Scientist: The target is the Mu transposase domain-containing protein from Bifidobacterium jacchi.

Target sequence: MMIPLPVVPYETGERIGPRKVASDCHVVYRRNRYSAPHRLVGCMVELRETSDALEIWHGGERVAVHRLFDAGQSNRSSTRDADLPDKARWREWDEGRVRS

Starting binder: MDEFKEILKSEGFSEEEADYMADIAYFVPQRYSSERKAVAAIEDYKGYFSEEDLERYLRLFLDYFRRNGYFN

Computed backbone of the complex, before any changes:
């Protein structure tokens, strides 16, 4: 049995205009930053706000999903390790911690 | 940045343009302390904004942020 689609899907999530992926591998939205894959630096990506998530799309594919910061928050960064260049992944090996 | 966004709108930028331009202006001075580097970072948006719009934006940006003690 498939889970039925909701009667009101989140298709009404706000589509946001294109954003440029800055050299720090992030886009800016509502005074906060959200990472995108580093190969997309300099490219325009599409942002889409759903319930409490921010989706980043490029070429018709979803390349990242982030939890959206609260409306009152600013100057925060949501960074996914996989989005950063390889040298950012050479941080200290497992000391029993998972880097956020 | 609400104030800067309203300045942009009063100069004829659309709500969407002003919103994005204000977000850019929020982060550029945090990343670049040099005025020259900040200008270069904004000019990198040439493919998205027209050259004329970027020139207007840069003038408003520099006027606002110099008044507020940025870039020396």

Colleague: All structures and binding outcomes here are computed, not measured.

Scientist: Tell me if the binder swap Q30->Y compromises predicted binding.

Colleague: Yes, severely. Q30, on helix 2, only grazes target N75, and the mutant cannot be placed reliably. A bulky ring may not fit there.

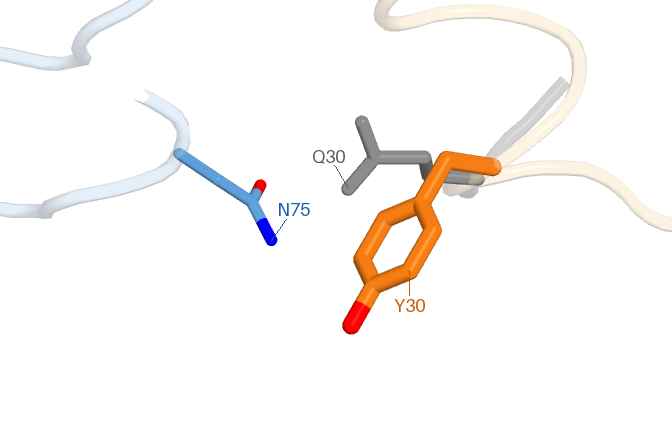
Q30->Y overlaid on the incumbent's pose near target N75, with the old side chain gray, the new one orange and target residues blue. In every panel, a dashed line is a polar contact in that particular model; the description keeps to bonds found in a majority of the models.

Scientist: Characterise the effect of D2->S + Q30->E.

Colleague: Unfavourable: predicted binding suffers. Loop residue D2 brushes target R31, and Q30 brushes target N75. One swap removes a negative charge and the other adds one, but with the pose uncertain, neither can be singled out.

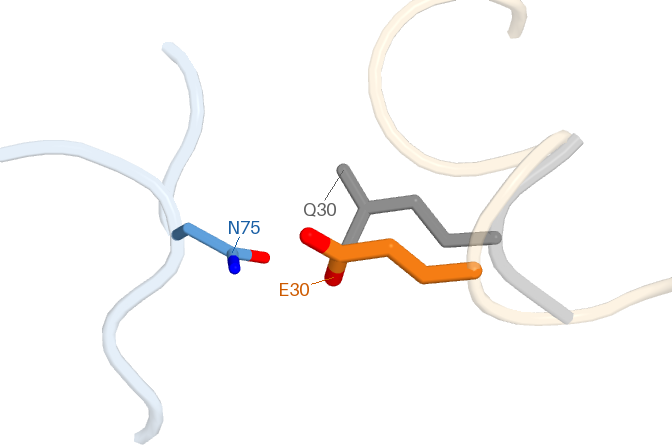
Q30->E overlaid on the incumbent's pose near target N75.

Scientist: Evaluate Y26->W: better binder, worse, or equivalent?

Colleague: Worse, as modelled, with no dependable pose. Y26, on helix 2, rests against target R31 and N75 and hydrogen-bonds to target S74. Tryptophan is larger and lacks the hydroxyl; either could matter.

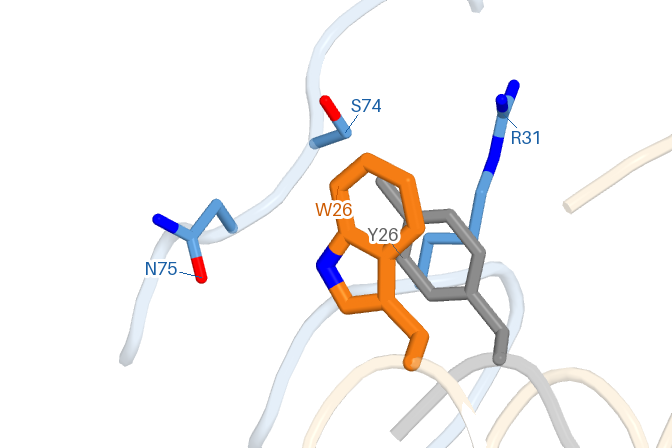
Y26->W beside target R31, S74 and N75.

Scientist: What is the net effect of Y26->L + F27->M?

Colleague: A large predicted loss, leaving the placement unresolved. F27 lies against target V28, R31, N32 and R33, next to Y26. Removing both rings may cost too much packing, though their shares are unknown.

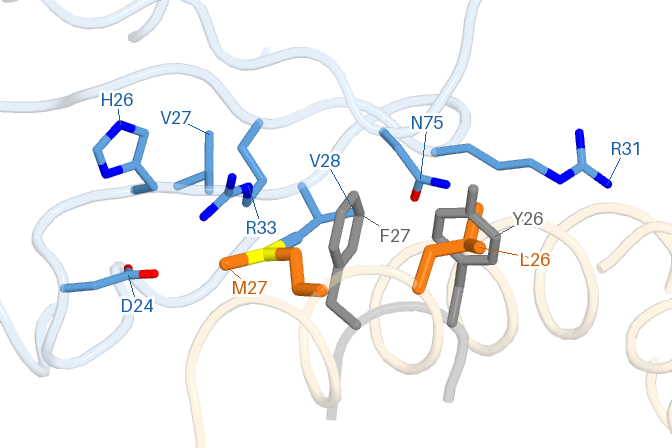
Y26->L + F27->M near target V28, R31, R33 and N75.

Scientist: Tell me if Q30->Y + Y48->I compromises binding.

Colleague: Yes, heavily, and no clear pose is predicted. Loop residue Y48 packs against target P18 and M44. Since Q30->Y is already very damaging alone, this says little about isoleucine.

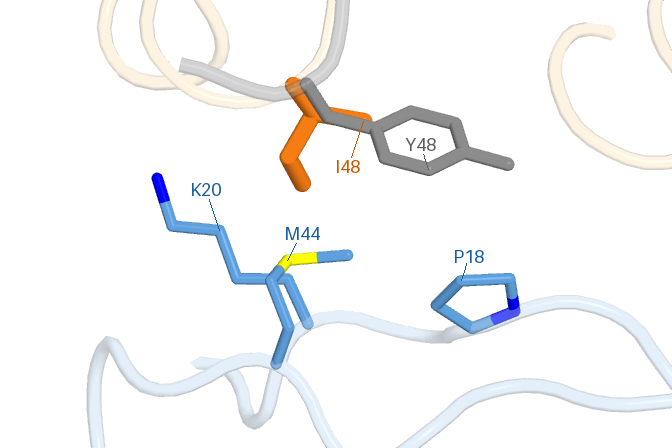
Y48->I overlaid on the incumbent's pose near target P18, K20 and M44.

Scientist: Characterise the effect of F27->Y.

Colleague: Very unfavourable: predicted binding drops and the pose becomes uncertain. Only a hydroxyl is added, which suggests that the site by target V28 and R33 lacks room or a hydrogen-bond partner for it.

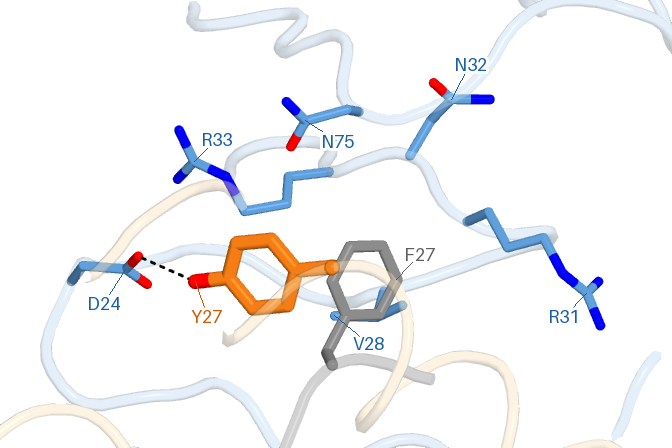
F27->Y among target V28, R31, N32 and R33.

Scientist: Evaluate F27->L + Q30->T.

Colleague: A better binder by prediction, and the new incumbent. L27 keeps phenylalanine's neighbours, reaches target N75 and makes a backbone hydrogen bond to target R33. T30 has no lasting contact. The pose shifts: binder D44 gains hydrogen bonds to target S23, while binder R31 loses its own and binder D23 gives up some contacts. Smaller side chains may let the helix settle differently, but the credit belongs to the pair.

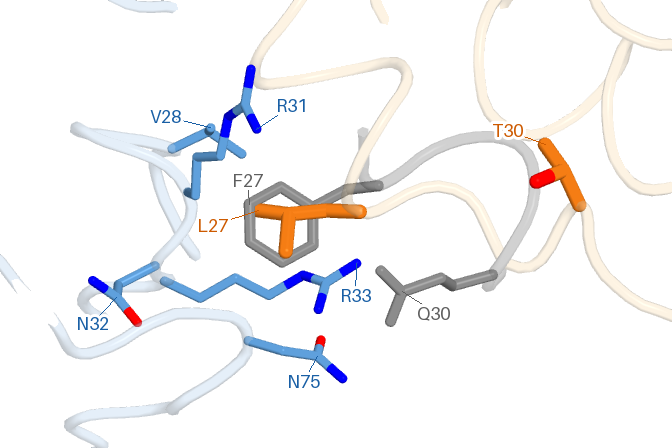
F27->L + Q30->T near target V28, R31, N32, R33 and N75.

Scientist: What is the net effect of altering that incumbent with Y48->Q?

Colleague: A predicted gain, so it is kept. In the shifted pose, Y48 packs against target P18, K20 and M44 and hydrogen-bonds to the P18 backbone. Glutamine bonds to the backbones of both P18 and K20, so its amide seems to suit this strand edge. Elsewhere, binder T30 engages target N75 and binder R31 forms a salt bridge with target D24, while binder Y20 loses its bond to target K20.

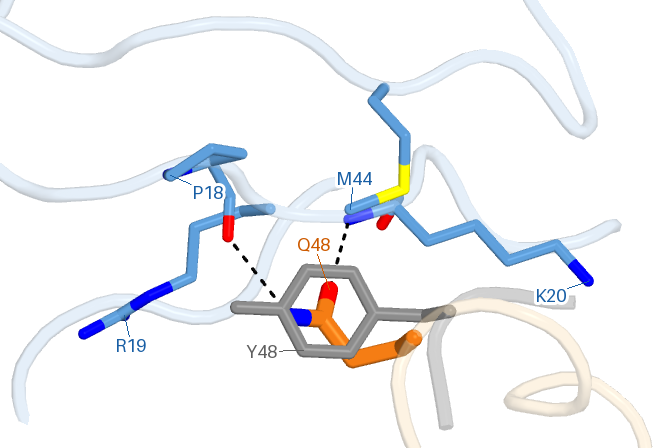
Y48->Q beside target P18, K20 and M44.

Scientist: Tell me if the binder swap R31->I compromises binding.

Colleague: It doesn't; predicted binding strengthens greatly, making this the incumbent. The arginine, on helix 2, pairs with target D24 but also sits close to positively charged target R33. Isoleucine keeps the packing against R33, and relief from repulsion probably outweighs the lost salt bridge. Binder Q48 gains packing on target M44, though L27 and T30 each lose a hydrogen bond.

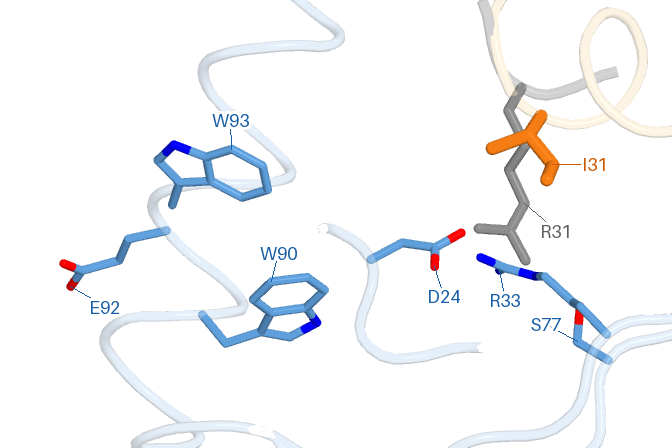
R31->I near target D24 and R33.

Scientist: Characterise the effect of D44->E + Q48->D.

Colleague: Strongly unfavourable in the prediction, with no settled pose. D44, on helix 3, hydrogen-bonds to target K20 and S23, and Q48 to the target backbone. Lengthening one may spoil its geometry, while the other becomes shorter and loses its amide donor. Either could be responsible.

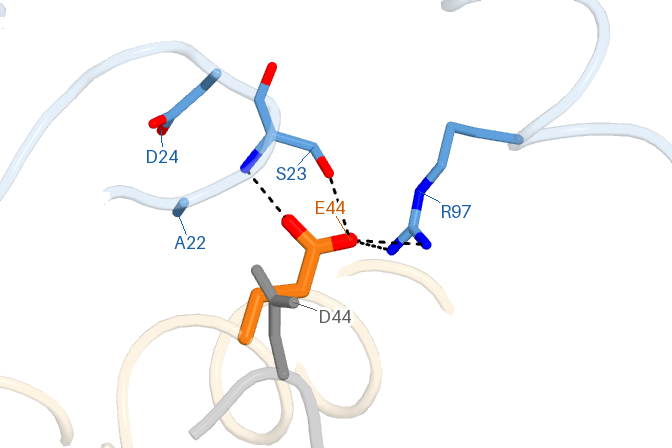
D44->E near target A22, S23 and D24.

Scientist: Evaluate I24->V.

Colleague: A worse binder, as computed. Both side chains touch target V28 from helix 2, but binder L27 trades packing on target R33 for target R31. The missing carbon may loosen the fit.

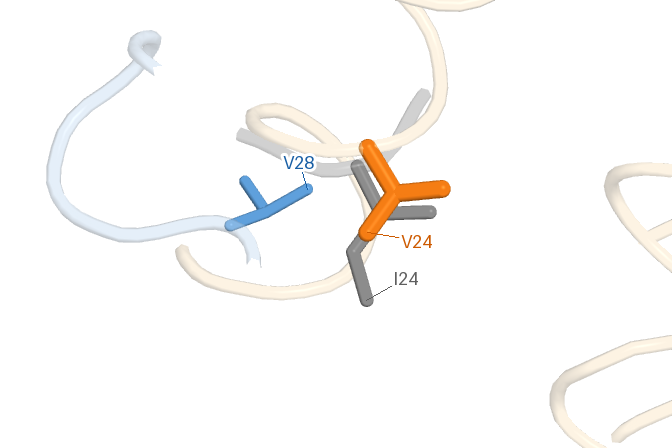
I24->V against target V28.

Scientist: What is the net effect of Y20->H + A41->K?

Colleague: A large predicted loss, with the placement in doubt. Y20, on helix 2, lies against target R19, whereas A41, on helix 3, has no regular target contact. The smaller ring or the added charge could be at fault.

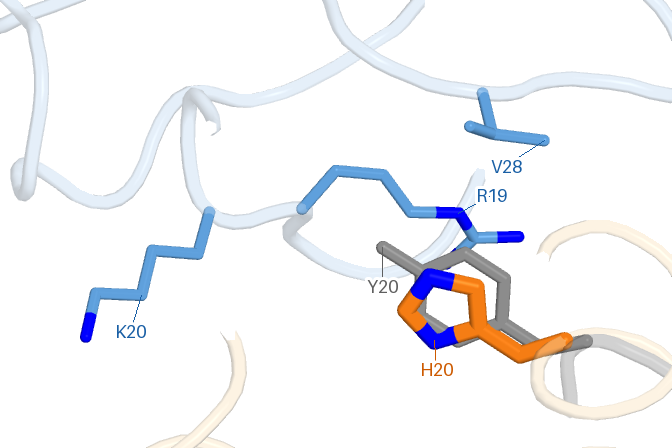
Y20->H near target R19, K20 and V28.

Scientist: Tell me if Y20->R compromises binding.

Colleague: Yes, predicted binding falls sharply and no reliable pose emerges. A positive charge replaces the ring beside target R19 and K20, so repulsion and lost packing are both plausible.

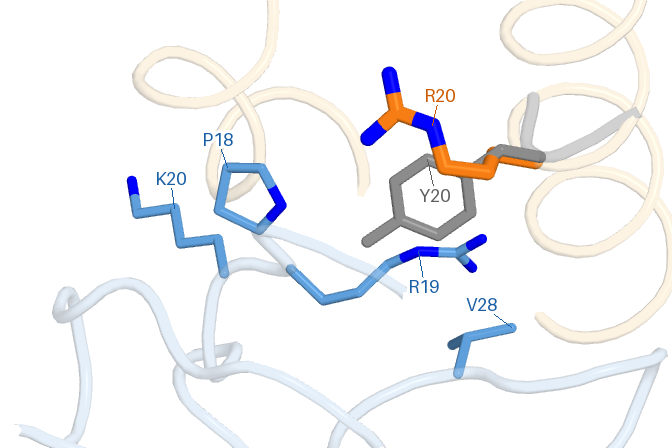
Y20->R overlaid on the incumbent's pose near target R19, K20 and V28.

Scientist: Characterise the effect of I31->R + A41->K.

Colleague: Unfavourable: modelled binding suffers. Isoleucine's packing on target R33 disappears, and neither new side chain holds a steady contact. Binder Y26 gains a hydrogen bond to target S74, while T30 leaves target N75. This fits the earlier preference for isoleucine, although lysine may contribute.

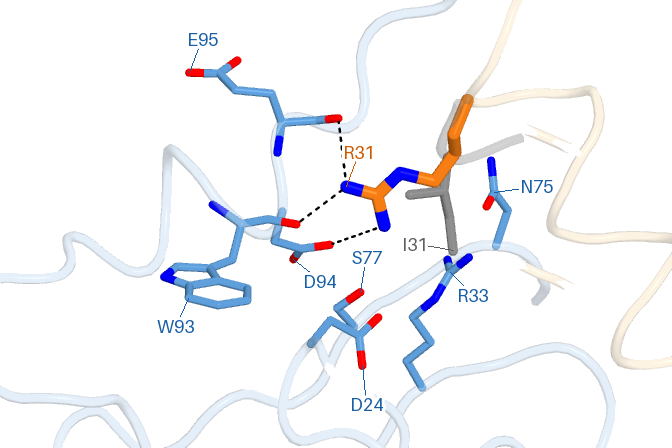
I31->R near target D24, R33 and N75.

Scientist: Evaluate D2->S + I24->V.

Colleague: A much worse binder by prediction, without a trustworthy pose. In this incumbent, D2 forms a salt bridge with target R31, which serine cannot do. I24->V alone costs less, suggesting that the charge matters.

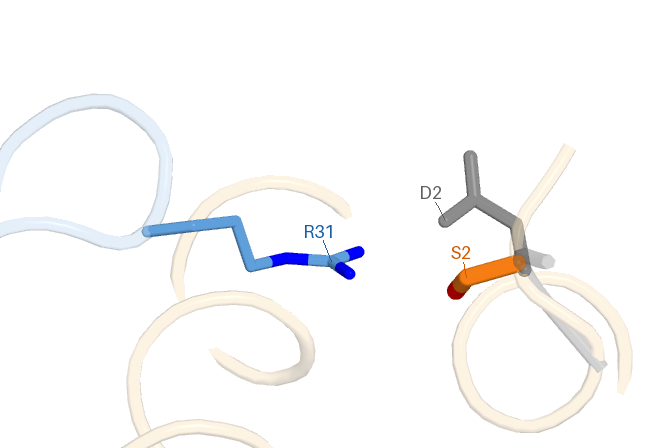
D2->S overlaid on the incumbent's pose near target R31.

Scientist: What is the net effect of A22->L + Y32->V?

Colleague: A large predicted loss, with the pose undetermined. A22, on helix 2, only skims target R31, and loop residue Y32 skims target D24 and R97. Such faint contacts don't explain it; the binder's own packing might be disturbed.

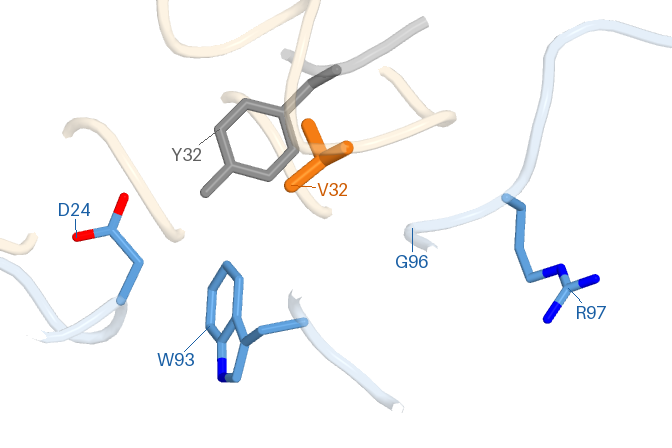
Y32->V near target D24 and R97.

Scientist: Tell me if A41->K alone compromises binding.

Colleague: Yes, greatly, and the predicted placement is unreliable. Alanine has no steady contact to lose, so perhaps lysine's length or charge is unwelcome near target S23 and R97. It could therefore account for the losses in both earlier mutants containing it.

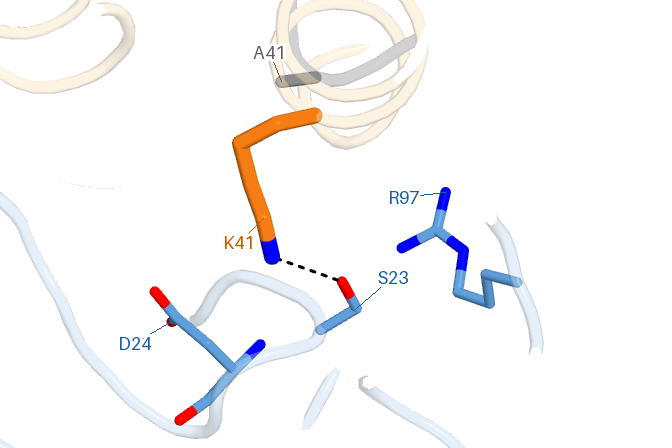
A41->K near target S23, D24 and R97.

Scientist: Which design is best overall?

Colleague: The incumbent carrying F27->L + Q30->T + R31->I + Y48->Q. It is predicted to bind far better than the start, with a confidently modelled interface.

Final binder: MDEFKEILKSEGFSEEEADYMADIAYLVPTIYSSERKAVAAIEDYKGQFSEEDLERYLRLFLDYFRRNGYFN

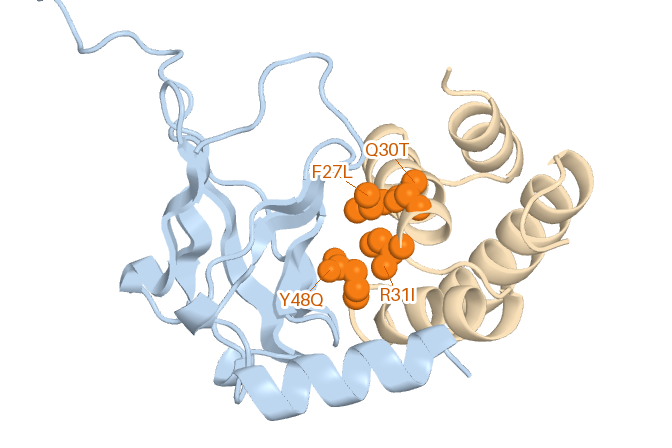
The whole final complex, with the target pale blue, the binder pale orange and side chains that differ from the start as orange spheres.

Scientist: What does this target want from a binder?

Colleague: The predictions favour a helix 2 that presents nonpolar side chains: I24 against target V28, L27 against target V28, N32, R33 and N75, and I31 against target R33. Binder Y20 and Y26 lay their rings against target R19 and R31, and a small T30 sits by target N75.

Around that patch, they favour acidic D2 and D23 pairing with target R31, D44 hydrogen-bonding to target S23 and K20, and Q48 bonding to the target backbone at P18 and K20.

They disfavour positive charge at binder positions 20, 31 and 41, tyrosine at 27 or 30, tryptophan at 26 and valine at 24. On this arginine-rich surface, a salt bridge appears not to be worth having if it also brings like charges together.